A binder for this target has to settle onto a face built from β-strands, where positive and negative side chains alternate and greasy patches lie between them. Charge must meet opposite charge, oily surface must be covered, and the polar backbone needs partners too. The target is a Sigma 54 modulation protein / S30EA ribosomal protein from the Microgenomates group, and the stretch shown may be one domain of it. Every structure and every verdict on binding below is computed; nothing here has been measured.

Target sequence: MGIMELVMRIGFLWSGLDNKKERREGVVRKRLMSLGRLLSNFSKESQRARVGIYKRERWGYRVKFEMELPGKKIFAEGKGKDLIKTVVEVREKVKRQIKGHVERLRGN

The binder is a nanobody, numbered sequentially along the chain shown rather than by an antibody scheme.

Starting binder: QVQLQESGGGLVQAGGSLRLSCTTSGLTDSLNLYSWFRQAPGEEREFVGAIRWILGSTDYADSVKGRFTISRDNAKNTFYLQMNSLKTEDTAVYYCAASEIYDTSRAEDYDYWGQGTQVTVSS

The two are predicted to dock like this:
């Protein structure tokens, strides 16, 4: 098994986090890049994700992940008080959707 | 507490263009899909098109595909309907709407609606 290049591109939308240091974007990106291993059979053009991160004093963080794959629109979201924990929870939801879609393509 | 307000309607000649705006306000964090609908007198509301707020991907009704484009400006909390090559059958009241549902064209799936703006296309 050779080393696969992880090429997933992530665009971020930030709301309520105007201070870029508080965004921890590099950490968030690293947590999400593990999804790229599940996407190796899709074109680079379809390996584009958009992630919305919303901070509100009342409830903490909301994280939304959106990606369009051939034959499947991927969407997941989560809320929590810890940014990184919430990102990981959303990543796991996305992982399940990608795995399910890949299995459907193989069974068809 | 979501509020939507359309603007930009008016009278335009067939073949012409018009751009509608929908400004959003309130607690919009749970909203995922923003859409335009239209209603001619005596007709049911008809889906025109939708945009997914974060991803920016769009879907359109067949009757407007290739002529209408939806876009958004996150900084202004506004999304737009650019209408080109207008026909007299495009005459209607245009509504913007928003939903927590990620992918739907059914009017009953939209909980938030604007007041409507009239578009009249003259021959």
């Amino acid at each position: 098994m050779g080393i696969m290049e992880l090429v997933m591109r992530i665009g971020f939308l930030w709301s309520g986090l105007d201070n870029k240091k508080e965004r921890r974007e590099g950490v968030v990106r690293k947590r999400l890049m593990s999804l790229g291993r599940l996407l190796s059979n899709f074109s680079k053009e379809s390996q584009r994700a958009r992630v919305g991160i919303y901070k509100r004093e009342r409830w903490g963080y909301r994280v939304k992940f959106e990606m369009e794959l051939p034959g499947k629109k991927i969407f997941a979201e989560g809320k929590g008080k810890d940014l990184i924990k919430t990102v990981v929870e959303v990543r796991e939801k996305v992982k399940r959707q990608i795995k399910g879609h890949v299995e459907r393509l193989r069974g068809n | 507490q979501v509020q939507l307000q359309e603007s930009g309607g008016g009278l335009v000649q067939a073949g012409g263009s018009l751009r509608l705006s929908c400004t959003t306000s309130g607690l919009t964090d749970s909203l995922n899909l923003y859409s335009w609908f239209r209603q001619a007198p005596g007709e049911e509301r008809e889906f025109v098109g939708a945009i997914r707020w974060i991803l920016g991907s769009t879907d359109y009704a067949d009757s407007v595909k290739g002529r209408f484009t939806i876009s958004r400006d996150n900084a202004k909390n506004t999304f737009y309907l650019q209408m080109n090559s207008l026909k007299t059958e495009d005459t209607a009241v245009y509504y913007c709407a928003a939903s927590e549902i990620y992918d739907t064209s059914r009017a009953e799936d939209y909980d938030y609606w604007g007041q409507g703006t009239q578009v009249t296309v003259s021959s």

On the target, the positive residues are R48, R50, R56, R62, K64 and K73, the negative ones E66, E68 and E77, and the greasy or aromatic ones include L13, V51, Y54, M67 and F75. In the starting model, binder D29 in CDR1 pairs with R56, I54 and L55 in CDR2 cover the middle of the sheet, and Y102 and D103 in CDR3 reach K73. Each design below changes the incumbent, meaning the best binder so far.

The first design makes two changes, S30R in CDR1 and L55Y in CDR2. S30 only grazes the target's R62 and K64, while L55 lies on R50, E66 and M67 and its backbone hydrogen-bonds to E66. S30R with L55Y is expected to improve binding, by a clear step. Y55 keeps those contacts, adds R48 and E68, and its side chain hydrogen-bonds to the backbone of R48. R30 sits near R62, a like charge, so its benefit isn't obvious. The larger contact at Y55 may help, but the two changes came together. Both carry forward.

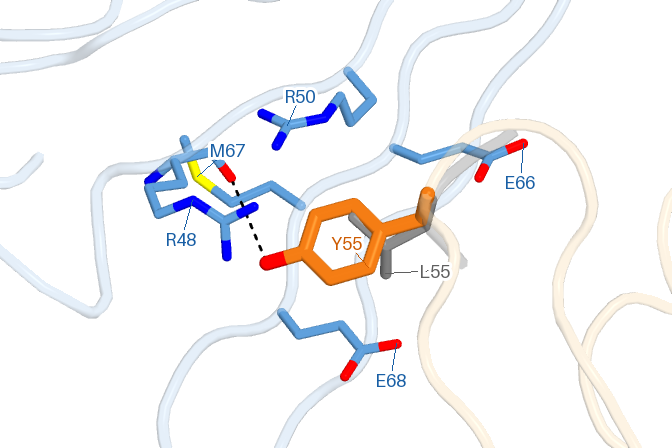
Close-up of L55Y with target residues R48, R50, E66, M67 and E68; the old side chain is gray, the new one orange and the target blue. In every panel, a dashed line is a polar contact in that particular model; only those that persist from model to model count as bonds in the text.

Next come D29M, I54Y and Y102V. In the incumbent, D29 touches Y54, W59 and R62, with a salt bridge to R62. I54 covers R50, G52, Y54, K64 and E66, and Y102 rests on E66, K73 and F75 while hydrogen-bonding to E66. Entry for D29M, I54Y and Y102V: predicted outcome, a large loss of affinity. The model gives no trustworthy placement, so new contacts can't be read. Methionine carries no charge to pair with R62, which is a likely part of the cost. The incumbent stays.

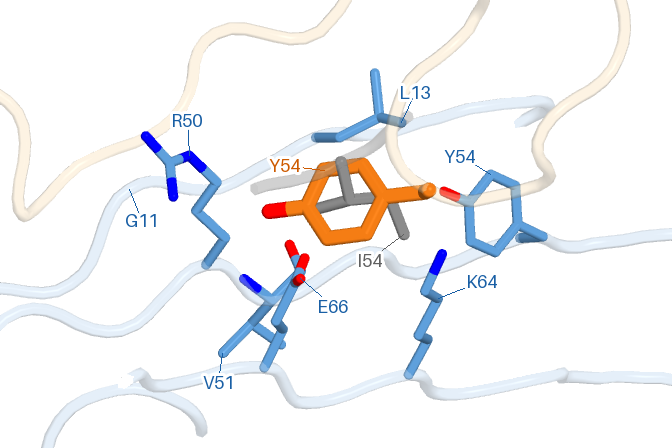
Close-up of I54Y with target residues G11, L13, R50, V51, Y54, K64 and E66.

Now take R52D and Y55L, both in CDR2. R52 forms a salt bridge with the target's E68 and lies along K73 despite the like charge; Y55 has the broad contacts described above. The binder with R52D and Y55L should bind the target far less avidly than the incumbent, by prediction. Again the modelled pose is too uncertain to interpret. D52 would probably repel E68, where R52 attracts it. Neither change is kept.

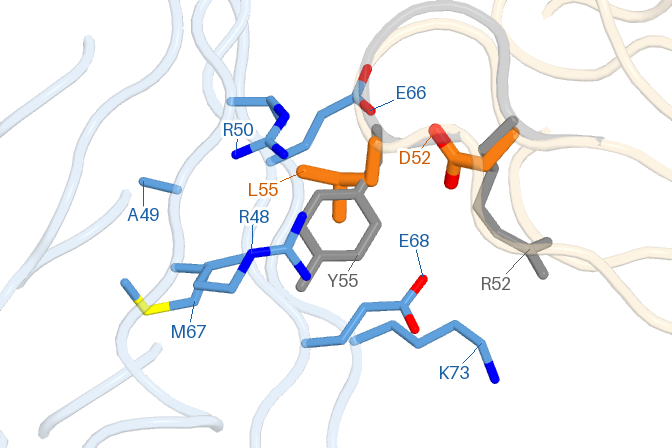
Close-up of Y55L and R52D, laid onto the earlier design's pose, with target residues R48, A49, R50, E66, M67, E68 and K73.

The next pair is R30K and N32R. R30 sits near the target's R62, and N32 hydrogen-bonds to K64 and packs against F75. CDR1 changes R30K and N32R in the binder — predicted to weaken binding to the target, by a wide margin. No dependable arrangement emerges from the model. R32 would bring positive charge up to K64, a plausible source of repulsion. The incumbent is unchanged.

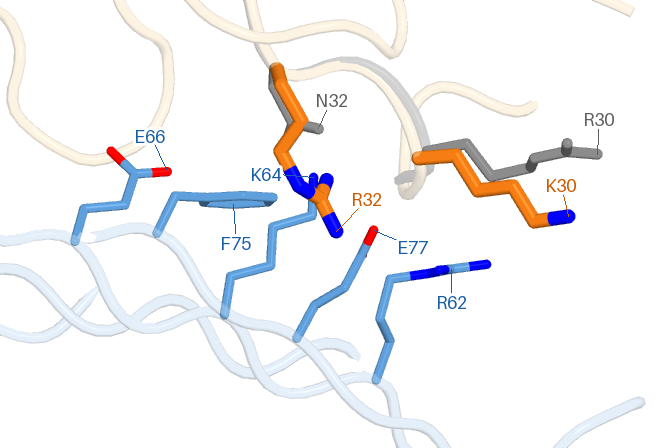
Close-up of N32R and R30K, laid onto the earlier design's pose, with target residues R62, K64, E66, F75 and E77.

Four changes follow: R30E, W53F, T104S and S105Y. R30 is near R62, W53 in CDR2 just brushes L13 and Y54, and T104 and S105 in CDR3 have no lasting contact with the target. This set is expected to weaken binding severely. The interface can't be modelled with confidence, and the contacts don't explain the result: on charge alone, E30 ought to suit R62. All four are dropped.

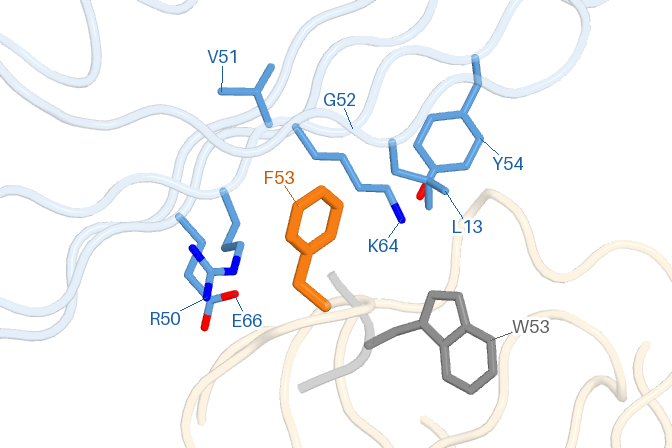
Close-up of W53F with target residues L13, R50, V51, G52, Y54, K64 and E66.

Consider Y55W with D103Y. Y55 spans R48 to E68 on the target, and D103 in CDR3 holds a salt bridge to K73. Entry for Y55W and D103Y: predicted outcome, a large loss of affinity. The predicted complex is not reliable enough to show what replaces the old contacts. Tyrosine at 103 has no negative charge for K73, which may matter. The incumbent remains.

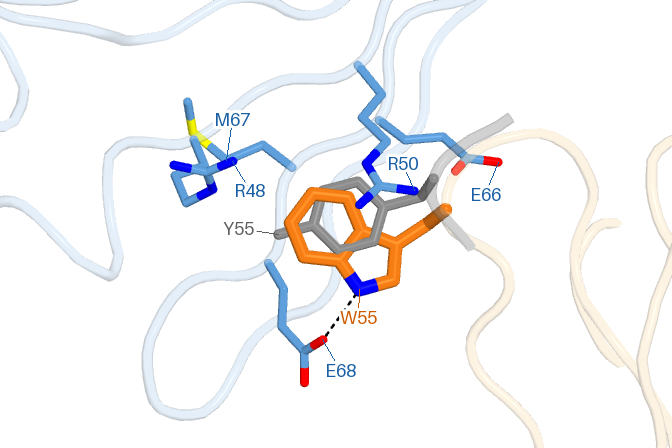
Close-up of Y55W with target residues R48, R50, E66, M67 and E68.

N32Q, Y55F and Y102M touch three loops at once. N32 bonds to K64 and packs on F75, Y55 covers the R48 to E68 stretch, and Y102 bonds to E66 while lying on K73 and F75. The binder with these three changes should, by prediction, bind the target much less avidly than the incumbent. The new contacts stay unresolved. M102 lacks tyrosine's polar hydroxyl, a likely loss beside E66. Nothing carries forward.

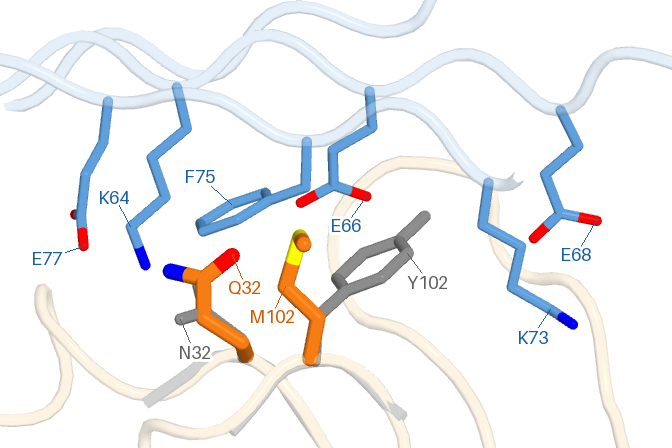
Close-up of Y102M and N32Q, laid onto the earlier design's pose, with target residues K64, E66, E68, K73, F75 and E77.

Next, L33A, I54W, Y55L and I101K. L33 and I101 have no steady target contact; I54 covers R50, G52, Y54, K64 and E66; Y55 is as before. CDR1, CDR2 and CDR3 changes L33A, I54W, Y55L and I101K in the binder — predicted to strengthen binding to the target, clearly. W54 now lies on L13 and R50, and its backbone bonds to E66. L55 keeps R50, E66 and M67. N32 gains a hydrogen bond to E77 and W53 packs on R50 and V51, while D29 loses its R62 salt bridge and D103 lets go of K73. Extra greasy cover from the tryptophans may outweigh those losses, though credit is shared. Y55L also appeared in a poor design with R52D, so it can't be harmful in every setting. All four changes are kept.

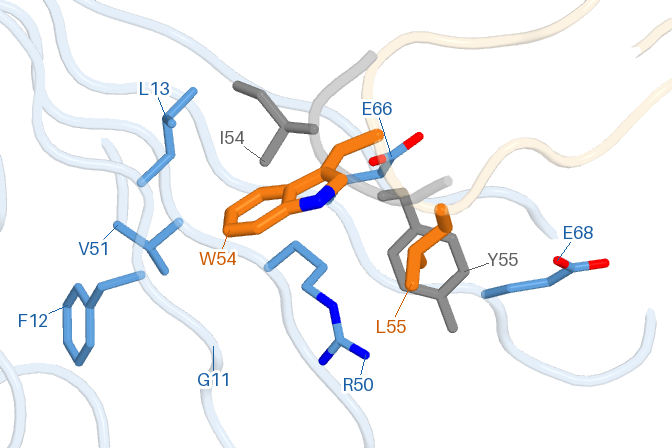
Close-up of Y55L and I54W with target residues G11, F12, L13, R50, V51, E66 and E68.

From this new incumbent, the changes are L27S, W54Y and S57D. L27 grazes R56, W54 lies on L13 and R50, and S57 packs on K73. L27S with W54Y and S57D is expected to weaken binding greatly. Y54 keeps R50 and the backbone bond to E66 but loses L13, and S27 touches nothing steadily. D29 regains a salt bridge to R62, yet that doesn't rescue the design. D57 sits near E68, and the two negative charges probably repel. The incumbent holds.

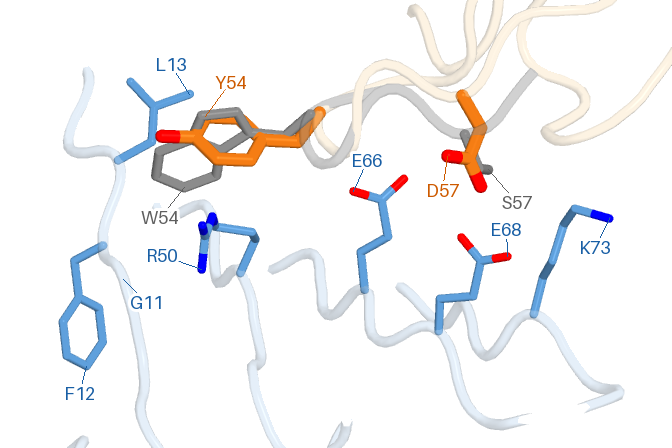
Close-up of W54Y and S57D with target residues G11, F12, L13, R50, E66, E68 and K73.

W54L, S105T and Y110F come next. W54 has the contacts just given; S105 and Y110 have none that last. Entry for W54L, S105T and Y110F: predicted outcome, a clear gain of affinity. L54 keeps L13, R50 and the backbone bond to E66. T105 and F110 still have no steady contact, and D29 again packs on R62, with a salt bridge and a backbone hydrogen bond to it. Leucine is smaller but still greasy, which probably suits L13; the other two changes can't be ruled out as contributors. All three carry forward.

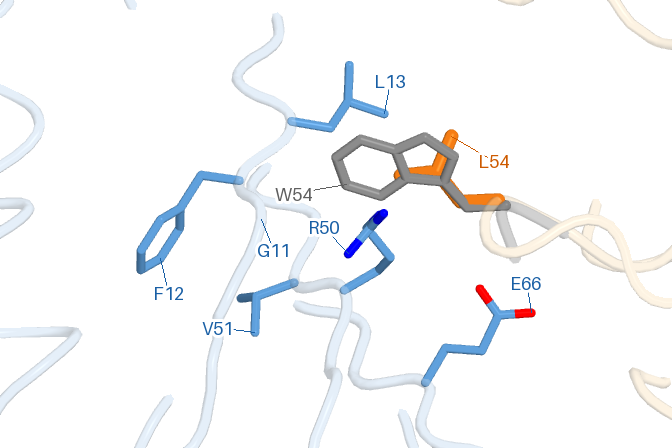
Close-up of W54L with target residues G11, F12, L13, R50, V51 and E66.

Now D29E and W53N. D29 forms salt bridges with both R56 and R62, and W53 spreads over L13, R50, V51, G52, Y54, K64 and E66, with a hydrogen bond to Y54. The binder with D29E and W53N should, by prediction, bind the target far less avidly than the incumbent. E29 keeps the R56 salt bridge but not the one to R62. N53 merely grazes Y54, K64 and E66, R52 leaves K73, and L54 trades L13 for V51. Small, polar asparagine probably can't replace tryptophan's broad surface. Both are rejected.

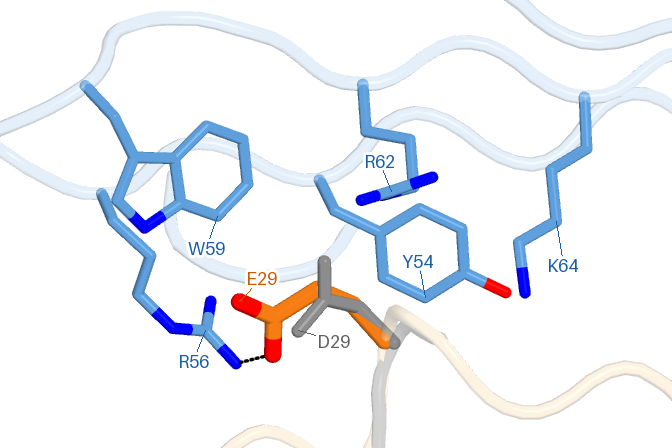
Close-up of D29E with target residues Y54, R56, W59, R62 and K64.

R30D, L54F and L55R are next. R30 sits near R56 and R62, L54 lies on L13 and R50, and L55 covers R50, E66 and M67; both leucines have backbone bonds to E66. CDR1 and CDR2 changes R30D, L54F and L55R in the binder — predicted to weaken binding to the target, by a large amount. D30 does form a salt bridge with R62, but D29 loses its own. F54 keeps L13 and R50 without the backbone bond, and R55 hardly meets R50 and E66. Positive R55 is probably a poor neighbor for R50. The incumbent stands.

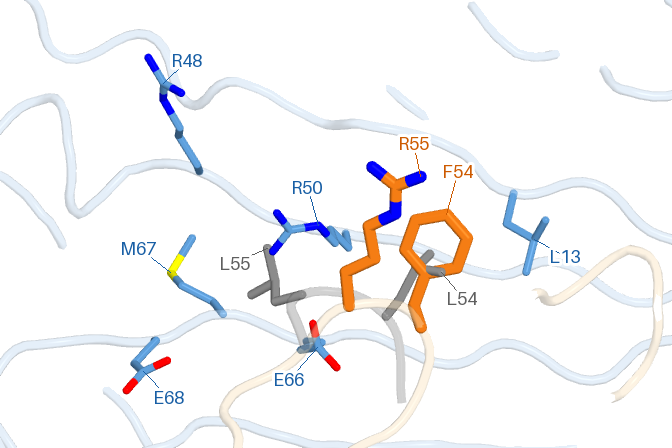
Close-up of L54F and L55R with target residues L13, R48, R50, E66, M67 and E68.

Four changes come together: D29A, N32L, L55F and G56Y. D29 pairs with R56 and R62, N32 bonds to K64 and E77, L55 covers R50, E66 and M67, and G56 just meets E66. Together they are expected to weaken binding heavily. The model can't settle on a pose. Alanine offers the two arginines no charge, a likely penalty. None is kept.

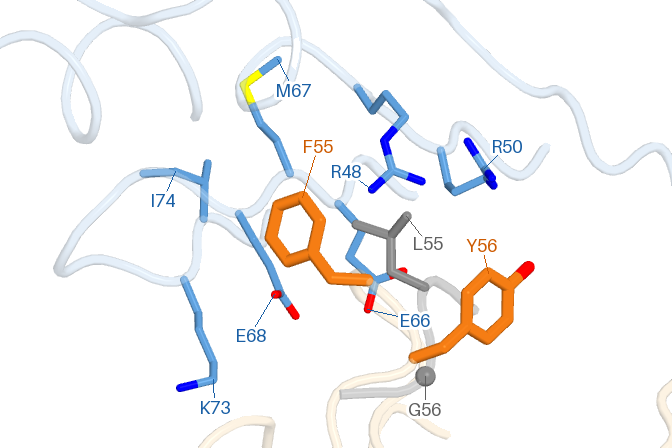
Close-up of L55F and G56Y, laid onto the earlier design's pose, with target residues R48, R50, E66, M67, E68, K73 and I74.

Another set is G56Y, S57A and Y102F. G56 barely reaches E66, S57 hydrogen-bonds to E68, and Y102 bonds to E66 and packs on K73 and F75. Entry for G56Y, S57A and Y102F: predicted outcome, a large loss of affinity. New contacts can't be assigned. A57 and F102 each lack a hydroxyl, so the bonds to E68 and E66 may both be lost. The incumbent is retained.

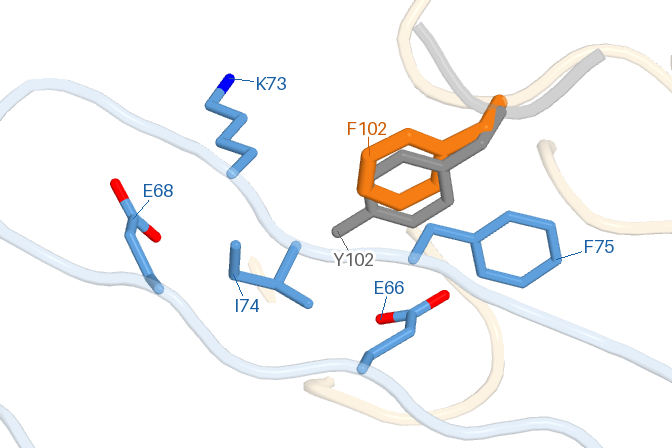
Close-up of Y102F with target residues E66, E68, K73, I74 and F75.

D29F, R30T and W53D alter three neighbors that meet R56, R62 and the wide patch under W53. The binder with these changes should, by prediction, bind the target far less avidly than the incumbent. F29 packs on Y54, R56 and W59 but has no salt bridge. T30 packs on R62. D53 gains a salt bridge to K64 and still bonds to Y54, while L54 leaves L13 for K64, F65 and E66. One new ionic pair probably doesn't repay the lost tryptophan surface. The changes are discarded.

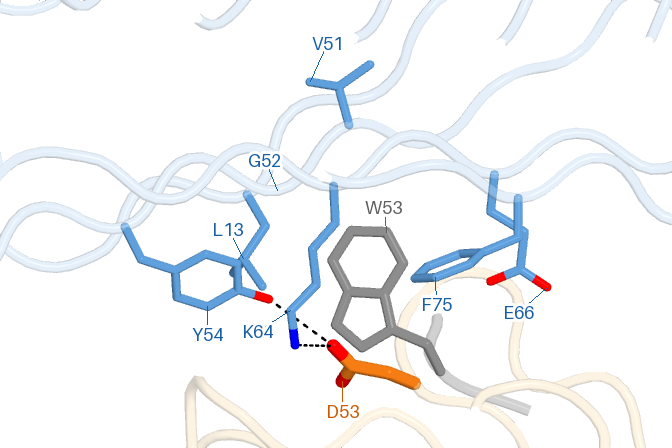
Close-up of W53D with target residues L13, V51, G52, Y54, K64, E66 and F75.

Next are D29Y, L31D, N32H and L54R. L31 offers K64 a backbone hydrogen bond; D29, N32 and L54 have the roles already described. CDR1 and CDR2 changes D29Y, L31D, N32H and L54R in the binder — predicted to weaken binding to the target, severely. No pose can be trusted here. R54 would set a positive charge near R50 and greasy L13, a likely mismatch. The incumbent is untouched.

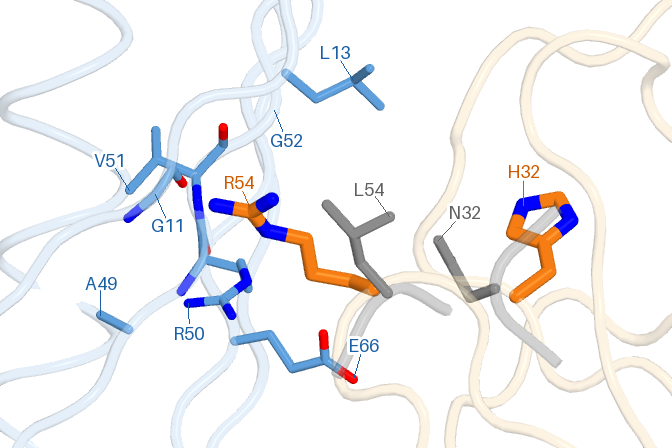
Close-up of L54R and N32H, laid onto the earlier design's pose, with target residues G11, L13, A49, R50, V51, G52 and E66.

D29M, R52S and L54Y replace the residue paired with R56 and R62, the one lying along K73, and the one on L13 and R50. D29M with R52S and L54Y is expected to weaken binding by a wide margin. The modelled interface is too unsure to read. M29 has no charge for the two arginines, a probable cost. The incumbent stays.

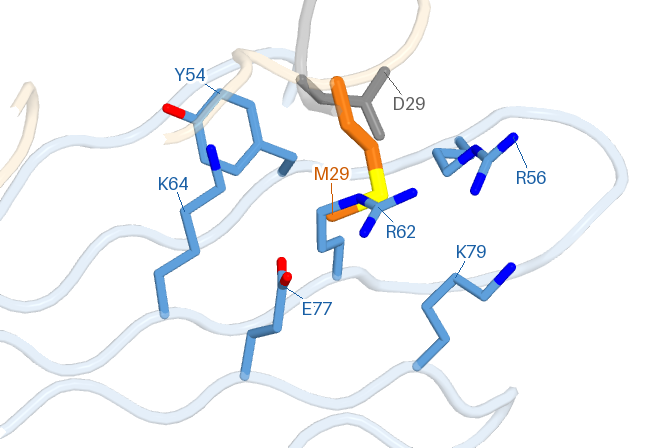
Close-up of D29M, laid onto the earlier design's pose, with target residues Y54, R56, R62, K64, E77 and K79.

Then R30S, A33L and L54T. R30 is near R56 and R62, A33 has no steady target contact, and L54 lies on L13 and R50. Entry for R30S, A33L and L54T: predicted outcome, a large loss of affinity. The replacement contacts remain unclear. Threonine is smaller and more polar than leucine, so it probably covers L13 less well. None carries forward.

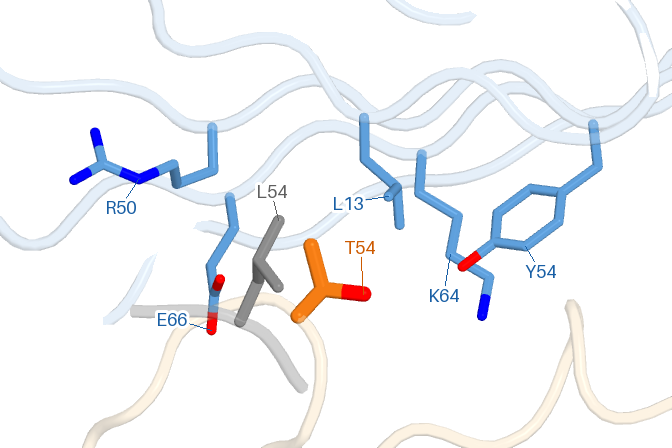
Close-up of L54T, laid onto the earlier design's pose, with target residues L13, R50, Y54, K64 and E66.

The best binder overall is therefore the one that took on W54L, S105T and Y110F. It is predicted to bind far better than the start, with a confident modelled interface. Position 55 has returned to its original leucine.

Final binder: QVQLQESGGGLVQAGGSLRLSCTTSGLTDRLNAYSWFRQAPGEEREFVGAIRWLLGSTDYADSVKGRFTISRDNAKNTFYLQMNSLKTEDTAVYYCAASEKYDTTRAEDFDYWGQGTQVTVSS

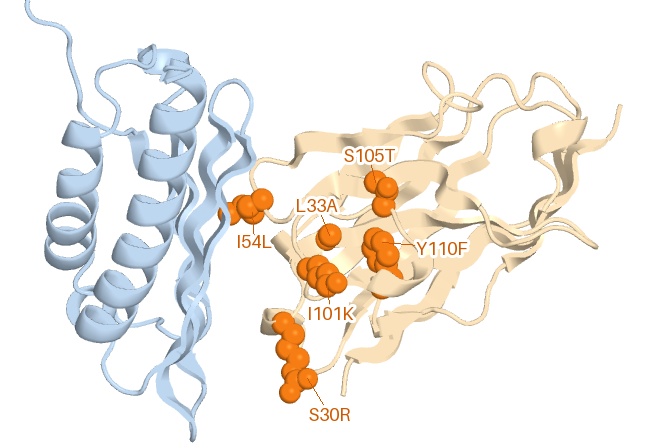
The whole final complex, target pale blue and binder pale orange, with side chains that differ from the start as orange spheres.

What does this target want? Every design combined changes, so these lessons are what the predictions favor, not isolated effects. At 29, keep aspartate to face R56 and R62: glutamate, alanine, methionine, phenylalanine and tyrosine all appear only in losing sets. At 53, favor a broad aromatic, tryptophan, over the Y54 and V51 region; phenylalanine, asparagine and aspartate came with losses. At 54, favor a greasy side chain that meets L13 and R50. Tryptophan and then leucine came with gains, whereas tyrosine, phenylalanine, arginine and threonine did not. At 55, leucine serves well beside M67, and tyrosine worked in one setting; avoid arginine there.

Around these, the predictions favor small, polar N32 near K64 and E77, S57 near E68, and Y102, whose ring and hydroxyl suit F75 and E66. R52 is worth keeping near E68 and K73, and glycine at 56. R30 is the puzzle: every replacement tried came with a loss, yet it sits beside like-charged arginines, and the contacts don't say why it helps. Above all, avoid placing negative charge beside E68 or positive charge beside R50, and don't trade wide greasy cover for a single new salt bridge.